The starting design is a 69-residue helical minibinder that rests its second and third helices against an NGN domain-containing protein from Bacteroidota.

Target: MTKENIRPAKLVDSVQPQWYACYTRSRSEKITETQLLQAGIECYLPLIRTRRKWSDRLKWVDIPLIRSYIFVRVSQDNFTRVLSADSVVRFITFENKAVPIPDNQIETIRLLLNQGAELEVVSKRFEPGDKVVVQAGPFLGLQGELVQYRGKHKVLIRLGEMNECLLVTLPLELLMRDY

Starting binder: SESERLEKILDKLFKEFLKNPTERGKRKIHHVFMKLYRLYQKYGGKEAKRIYEKAQRIANEAFAIYKAQ

Predicted structure:
Amino acid sequence: MTKENIRPAKLVDSVQPQWYACYTRSRSEKITETQLLQAGIECYLPLIRTRRKWSDRLKWVDIPLIRSYIFVRVSQDNFTRVLSADSVVRFITFENKAVPIPDNQIETIRLLLNQGAELEVVSKRFEPGDKVVVQAGPFLGLQGELVQYRGKHKVLIRLGEMNECLLVTLPLELLMRDY
Amino acid sequence: SESERLEKILDKLFKEFLKNPTERGKRKIHHVFMKLYRLYQKYGGKEAKRIYEKAQRIANEAFAIYKAQ
């Protein structure tokens, strides 16, 4: 017996789980993840491993890629369960409505982190760039917009309506226009 | 499955590409790869993962072959 009959219909946004971004209280991203998981809520807190000064030494730590954010996968009728976590401040909204994040943007973050991409998180809004896709290499299939940032070409990955976005450094020869 | 259907199309496209490596052939292969990538992203599963990884190898090989001309 297959489980295909259990899948919810994707035609009703209020019932179908989608990814959303939430603000968390400062320095509470990991605690928020724990609270949400304990409440049975699927979430994703992207972390990067970095060296941090600890007294007179350097130490490896995992810190949030994007401070004060966590991604949650919920249907709209379960927003109140997310907001019941003490350290969740609010959903990221546009025109007073929580805006879902396309699944492929979440999977792009996973790909970038798993492959160790050269990336930056920036708090800047960009004008639309040319749509591109990676045609070869470890980031094959990554989609974004070709932009310039500080005189260099970057691939822009938008994160829904967040102020932050990702800029990825990739060889231009690996990019193809995504018509 | 849709992934298995696309795998058969990809195999045919790659065989044709190996006979005559063209830019259009490379782009057709990449297009099918993107469909398999989206299916794996959306639904997961062992079979979709296997086919997606095969499509990765084929797309990378097609790019390398075309670039070497």

Helix 2 lies across target Val133, Gly141 and Met176, while helix 3 meets the loop from Gln135 to Leu140 and reaches Glu173. All mutations are in the binder, and residues numbered above 69 are the target's. Every structure and outcome here is computed, with no experiment behind it.

## Position 67

Would Lys67 to Asn count as affinity maturation? No, predicted affinity erodes sharply. Lys67 forms a salt bridge with target Glu173, and with the shorter, neutral Asn no reliable pose emerges. The charge pair probably helps anchor helix 3.

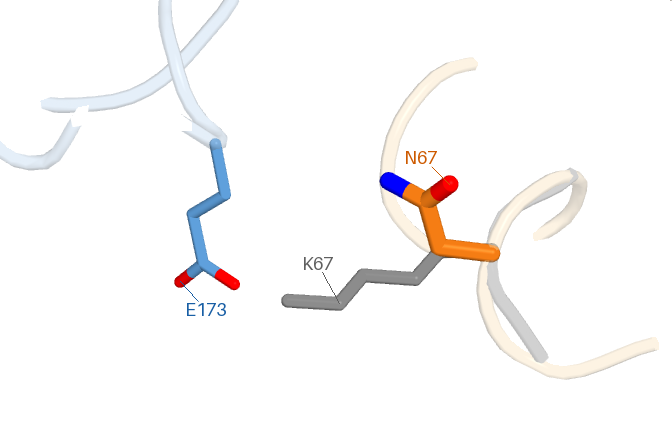
Lys67 to Asn, overlaid on the earlier pose near Glu173, with the old side chain gray, the new orange and the target blue. In every panel, a dashed line is a polar contact in that particular model; the text counts only contacts that most of the models share.

## Position 33

Would you expect Phe33 to Ile to help engage the target? Yes, it is predicted to help, and this becomes the working design. Phe33 packs against target Leu140 and Gly141, whereas Ile only grazes Leu140. Arg27 gains a backbone hydrogen bond to target Arg177, but His30 loses one to Val134, so the contacts offer no clear explanation.

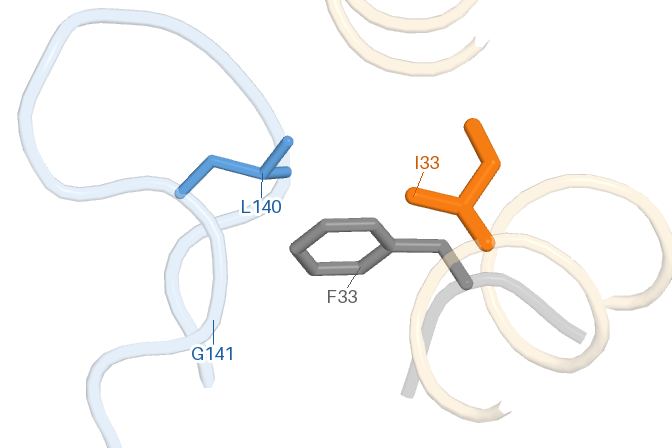
Phe33 to Ile beside target Leu140 and Gly141.

## Position 3

Does Ser3 to Asn sacrifice binding strength? No, predicted strength is preserved. Neither residue makes lasting target contact from helix 1, and Ser3 stays.

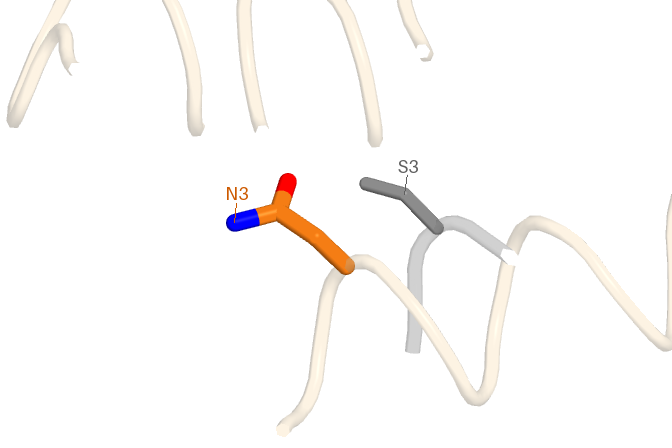
Ser3 to Asn, with no target residue close enough to draw.

## Positions 30, 34 and 63

Do His30 to Phe, Met34 to Glu and Phe63 to His together mature affinity? No, modelled affinity falls. The original residues cover target Val133, Met176, Leu140 and Leu174, among others. The mutant adopts a different pose, with Phe30 against Thr80 and Leu83, and His63 hydrogen bonding to the Leu83 and Val88 backbone. No single mutation can be blamed.

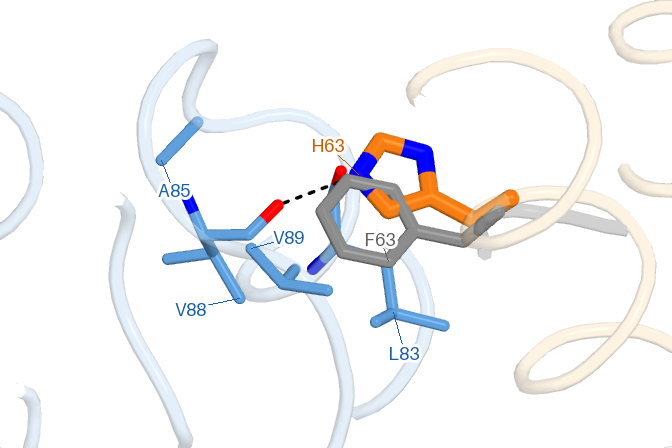
Phe63 to His near target Leu83, Ala85, Val88 and Val89, with the old binder overlaid on the new pose.

## Position 37

Should Tyr37 to Leu help the binder engage? Yes, engagement is predicted to improve, and Leu37 joins the working design. Tyr37 has no stable contact in the Ile33 background, while Leu packs against target Leu140, plausibly a better hydrophobic fit. Tyr52 also gains a hydrogen bond to the target's Pro138 backbone.

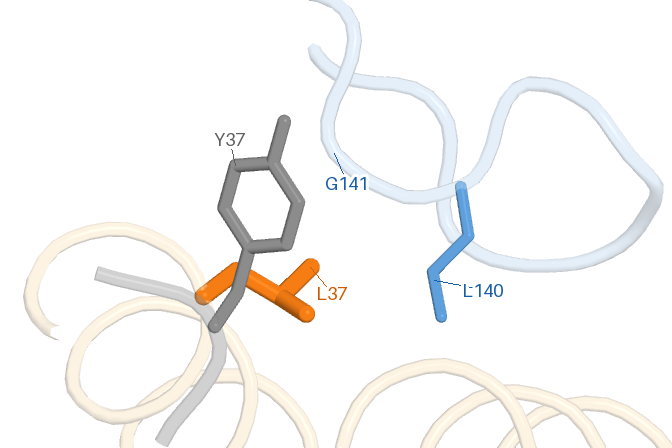
Tyr37 to Leu beside target Leu140 and Gly141.

## Position 56

Does Gln56 to Lys cost binding strength? Yes, the design is predicted to be weaker. Lys still lies against target Leu140, but Gln's hydrogen bond to the Gly137 backbone disappears, as does Tyr52's to Pro138. A neutral amide may suit this loop better.

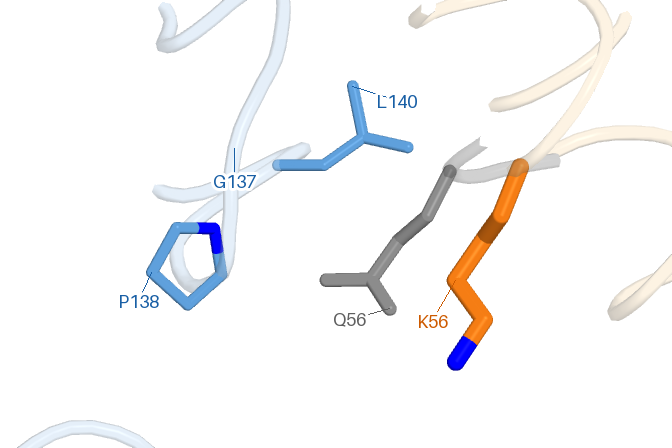
Gln56 to Lys near target Gly137, Pro138 and Leu140.

## Position 37 again

Would Leu37 to Glu be an affinity-maturing change? No, computed affinity drops steeply. Leu37 rests on target Leu140, and Glu leaves no dependable pose, probably because a carboxylate is costly to bury against a nonpolar surface.

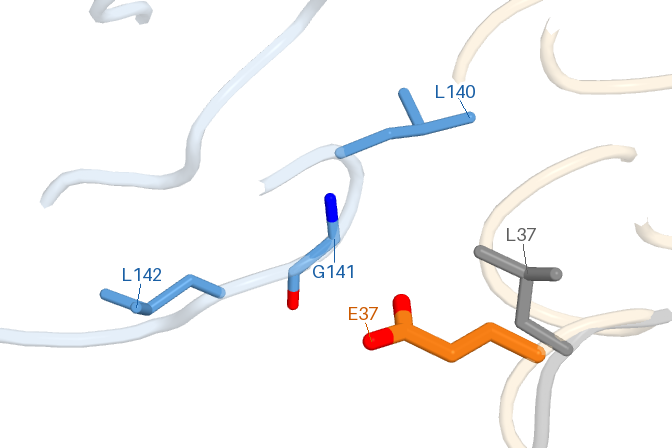
Leu37 to Glu, overlaid on the earlier pose near target Leu140, Gly141 and Leu142.

## Position 59

Would you expect Ala59 to Gln to aid engagement? No, it is predicted to hinder it severely. Ala59 sits against target Leu140, and with Gln the binder finds no convincing placement. The space likely has little room for a longer, polar side chain.

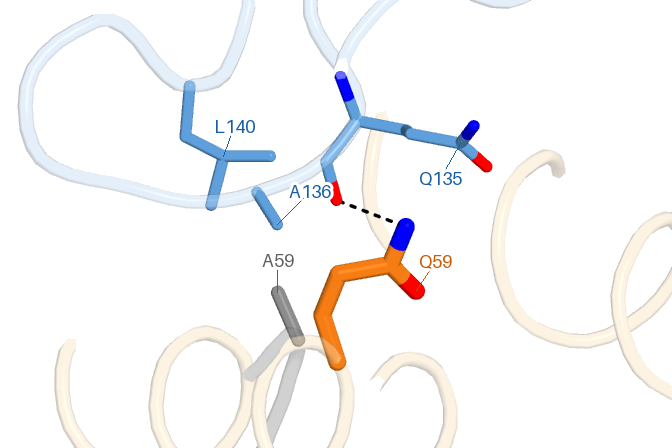
Ala59 to Gln near target Gln135, Ala136 and Leu140.

## Positions 26, 33 and 63

Do Lys26 to Tyr, Ile33 to Arg and Phe63 to Ser sacrifice strength? Yes, the predicted loss is large, and no pose is trustworthy. They replace a hydrogen bond donor to target Gln135, a nonpolar partner for Leu140, and the ring covering Ala136 and Leu174. Any of these could matter.

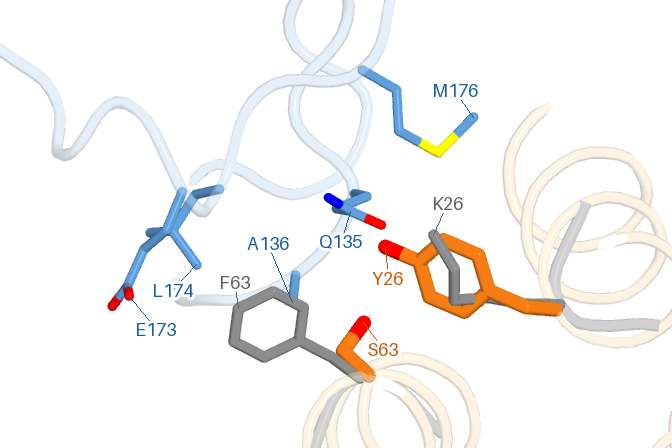
Phe63 to Ser and Lys26 to Tyr, overlaid on the earlier pose near target Gln135, Ala136, Glu173, Leu174 and Met176.

## Position 41

Does Gln41 to Ser mature affinity? No, predicted affinity stays flat. Gln41 touches target Asn104 and Glu107, while Ser just brushes Glu107, suggesting that this edge contributes little. Gln41 stays.

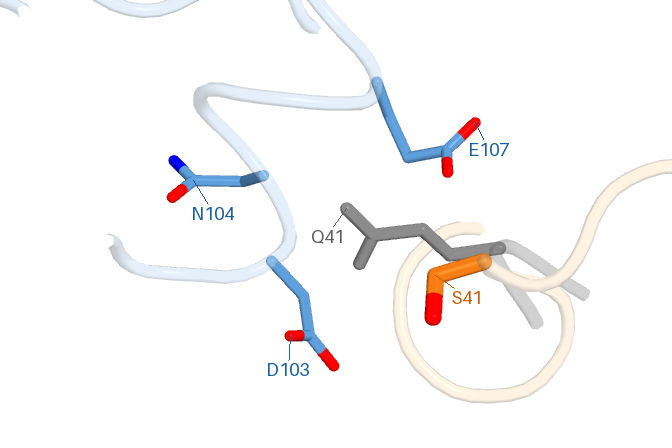
Gln41 to Ser near target Asp103, Asn104 and Glu107.

## Positions 27, 30 and 67

Should Arg27 to Phe, His30 to Leu and Lys67 to Asp help engagement? No, modelled engagement suffers badly. Phe27 adds target Tyr179 to its Met176 contact, and Leu30 trades Val133 for Leu140. Asp67, however, cannot keep the salt bridge to Glu173, and Ala59 leaves Leu140. Losing the charge pair is a plausible cause, given the Asn67 result, though it is not isolated here.

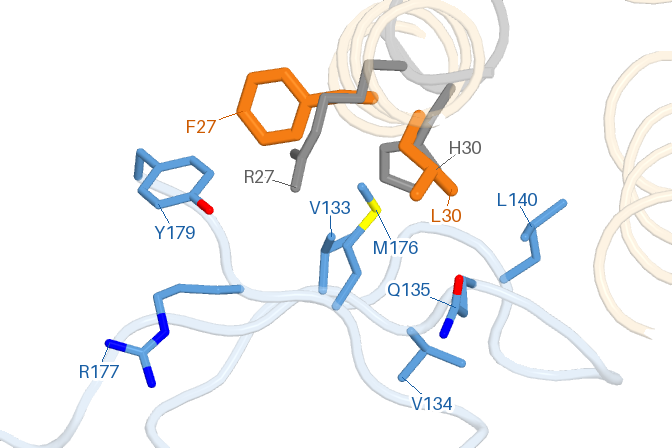
His30 to Leu and Arg27 to Phe near target Val133, Gln135, Leu140, Met176 and Tyr179.

## Position 27

Does Arg27 to Ala give up binding strength? No, computed strength holds. Ala loses Arg's contact with target Met176, while Tyr52 gains a hydrogen bond to the Leu140 backbone. Arg27 seems dispensable, but remains in the working design.

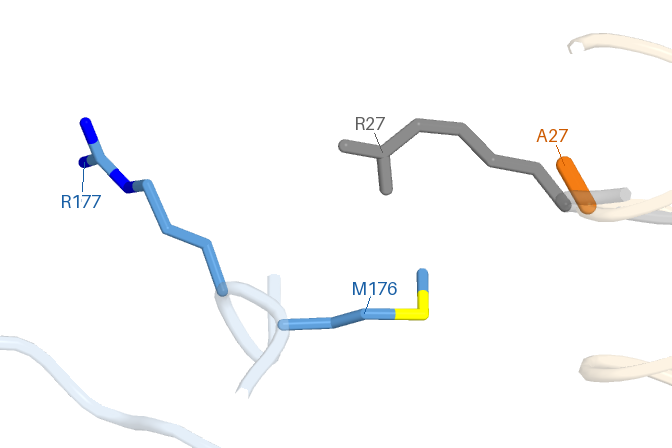
Arg27 to Ala beside target Met176 and Arg177.

## Positions 30 and 63

Would His30 to Arg with Phe63 to Gln count as maturation? No, predicted affinity erodes greatly, and no credible pose remains. His30 covers target Val133, Gln135 and Met176, and Phe63 reaches Ala136 and Leu174. Both replacements bring strongly polar groups to partly hydrophobic surfaces, which may explain the loss.

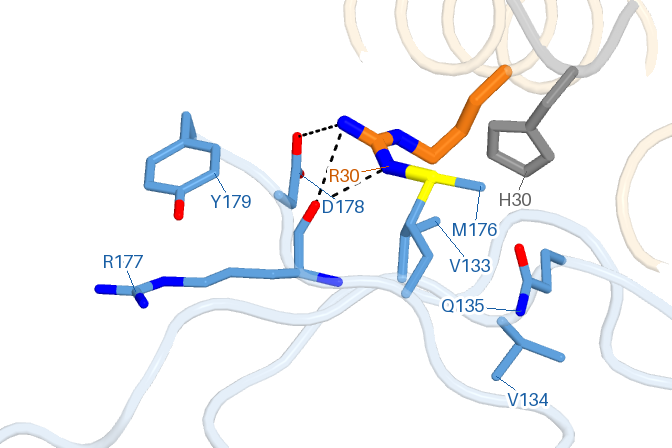
His30 to Arg near target Val133, Val134, Gln135 and Met176 through Tyr179.

## Positions 29 and 33

Would you expect Ile29 to Met with Ile33 to Phe to help? Yes, the pair is predicted to help, and both are carried forward. Position 29 makes no lasting target contact either way, and Phe33, like Ile, packs against target Leu140. His30 regains its hydrogen bond to the Val134 backbone, while those to Gly137 and Pro138 vanish. Since the opposite swap at 33 helped earlier, Met29 or Leu37 may alter what fits, but the contacts do not settle it.

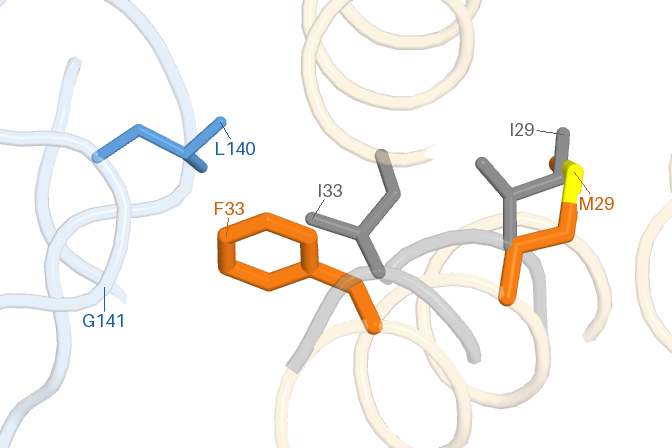
Ile33 to Phe and Ile29 to Met, with target Leu140 and Gly141.

## Positions 26, 30 and 63

Do Lys26 to Asn, His30 to Met and Phe63 to Tyr sacrifice strength? No, predicted strength improves, and all three enter the working design. Asn26 keeps the hydrogen bond to target Gln135. Flexible, nonpolar Met30 gives up His's bond to Val134 but adds Leu140 and Tyr179 to its contacts with Val133, Gln135 and Met176. Tyr63 preserves the ring's packing and adds a hydrogen bond to the Glu173 backbone, and Arg38 gains one to Gln143. The credit belongs to the set.

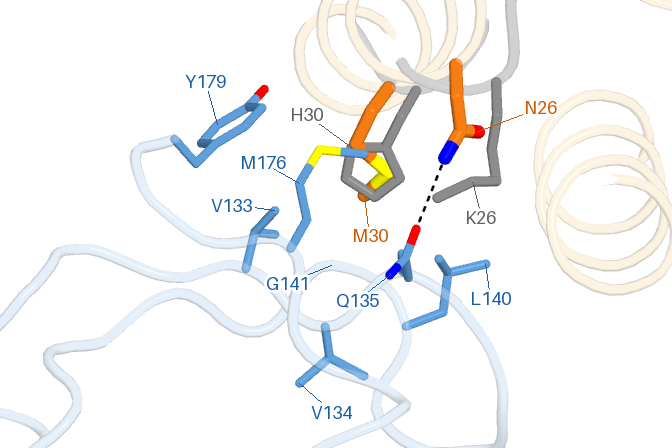
His30 to Met and Lys26 to Asn near target Val133, Gln135, Leu140, Met176 and Tyr179.

## Positions 31 and 33

Are His31 to Tyr and Phe33 to Leu affinity-maturing together? No, modelled affinity falls sharply. Tyr31 loses His's faint contact with target Tyr179, while Leu33 still meets Leu140. Met30 comes away from Val133, Leu140 and Tyr179, so the harm may be indirect.

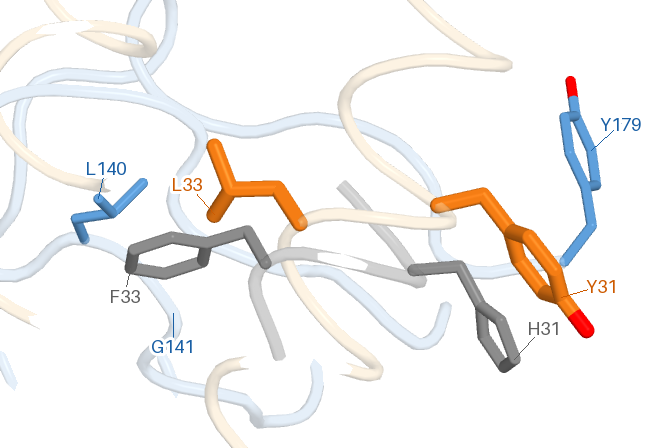
Phe33 to Leu and His31 to Tyr near target Leu140, Gly141 and Tyr179.

## Position 63

Should Tyr63 to Gln help engage the target? No, it is predicted to hinder engagement greatly. Tyr63 covers target Gln135, Ala136 and Leu174 and bonds to the Glu173 backbone, whereas Gln yields no reliable pose. Hydrogen bonding ability apparently cannot replace a broad aromatic face.

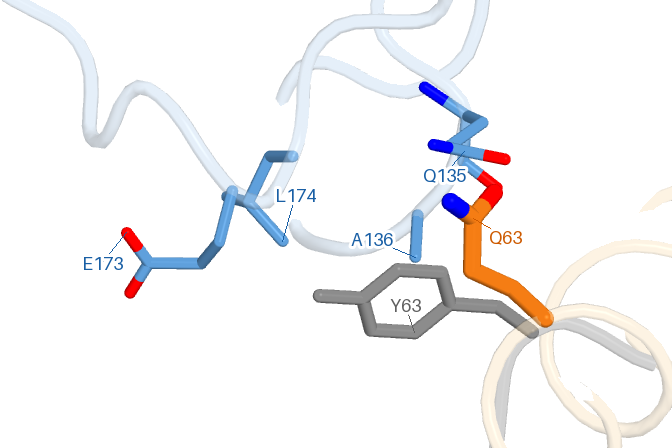
Tyr63 to Gln, overlaid on the earlier pose near target Gln135, Ala136, Glu173 and Leu174.

## What the target favors

The best design carries Asn26, Met29, Met30, Leu37 and Tyr63, with Phe33 restored. Its modelled interface is confident and far better than the starting one.

Final binder: SESERLEKILDKLFKEFLKNPTERGNRKMMHVFMKLLRLYQKYGGKEAKRIYEKAQRIANEAYAIYKAQ

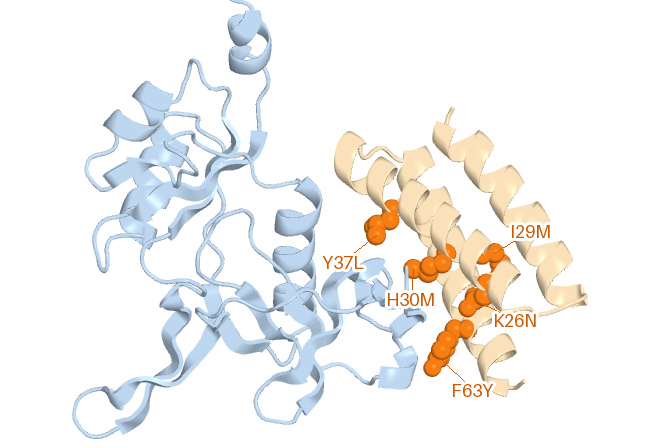
The final complex, with the target pale blue, the binder pale orange and side chains that differ from the start as orange spheres.

The predictions favor nonpolar cover around target Leu140 and Gly141, supplied by Phe33, Leu37 and a small Ala59, with Met30 and Met34 spreading over Val133 and Tyr179. Position 63 appears to need Phe or Tyr against Ala136 and Leu174. Polar partners suit the border, with Asn26 bonding to Gln135, Arg38 to Gln143 and Asn60 to the Gly137 backbone. Gln is preferred to Lys at 56, and Lys67 seems worth keeping, although its salt bridge is not among the final contacts.

Positions 3, 27 and 41 tolerate the substitutions tried. The predictions argue against an acid at 37, a larger polar residue at 59, and giving up the aromatic ring at 63.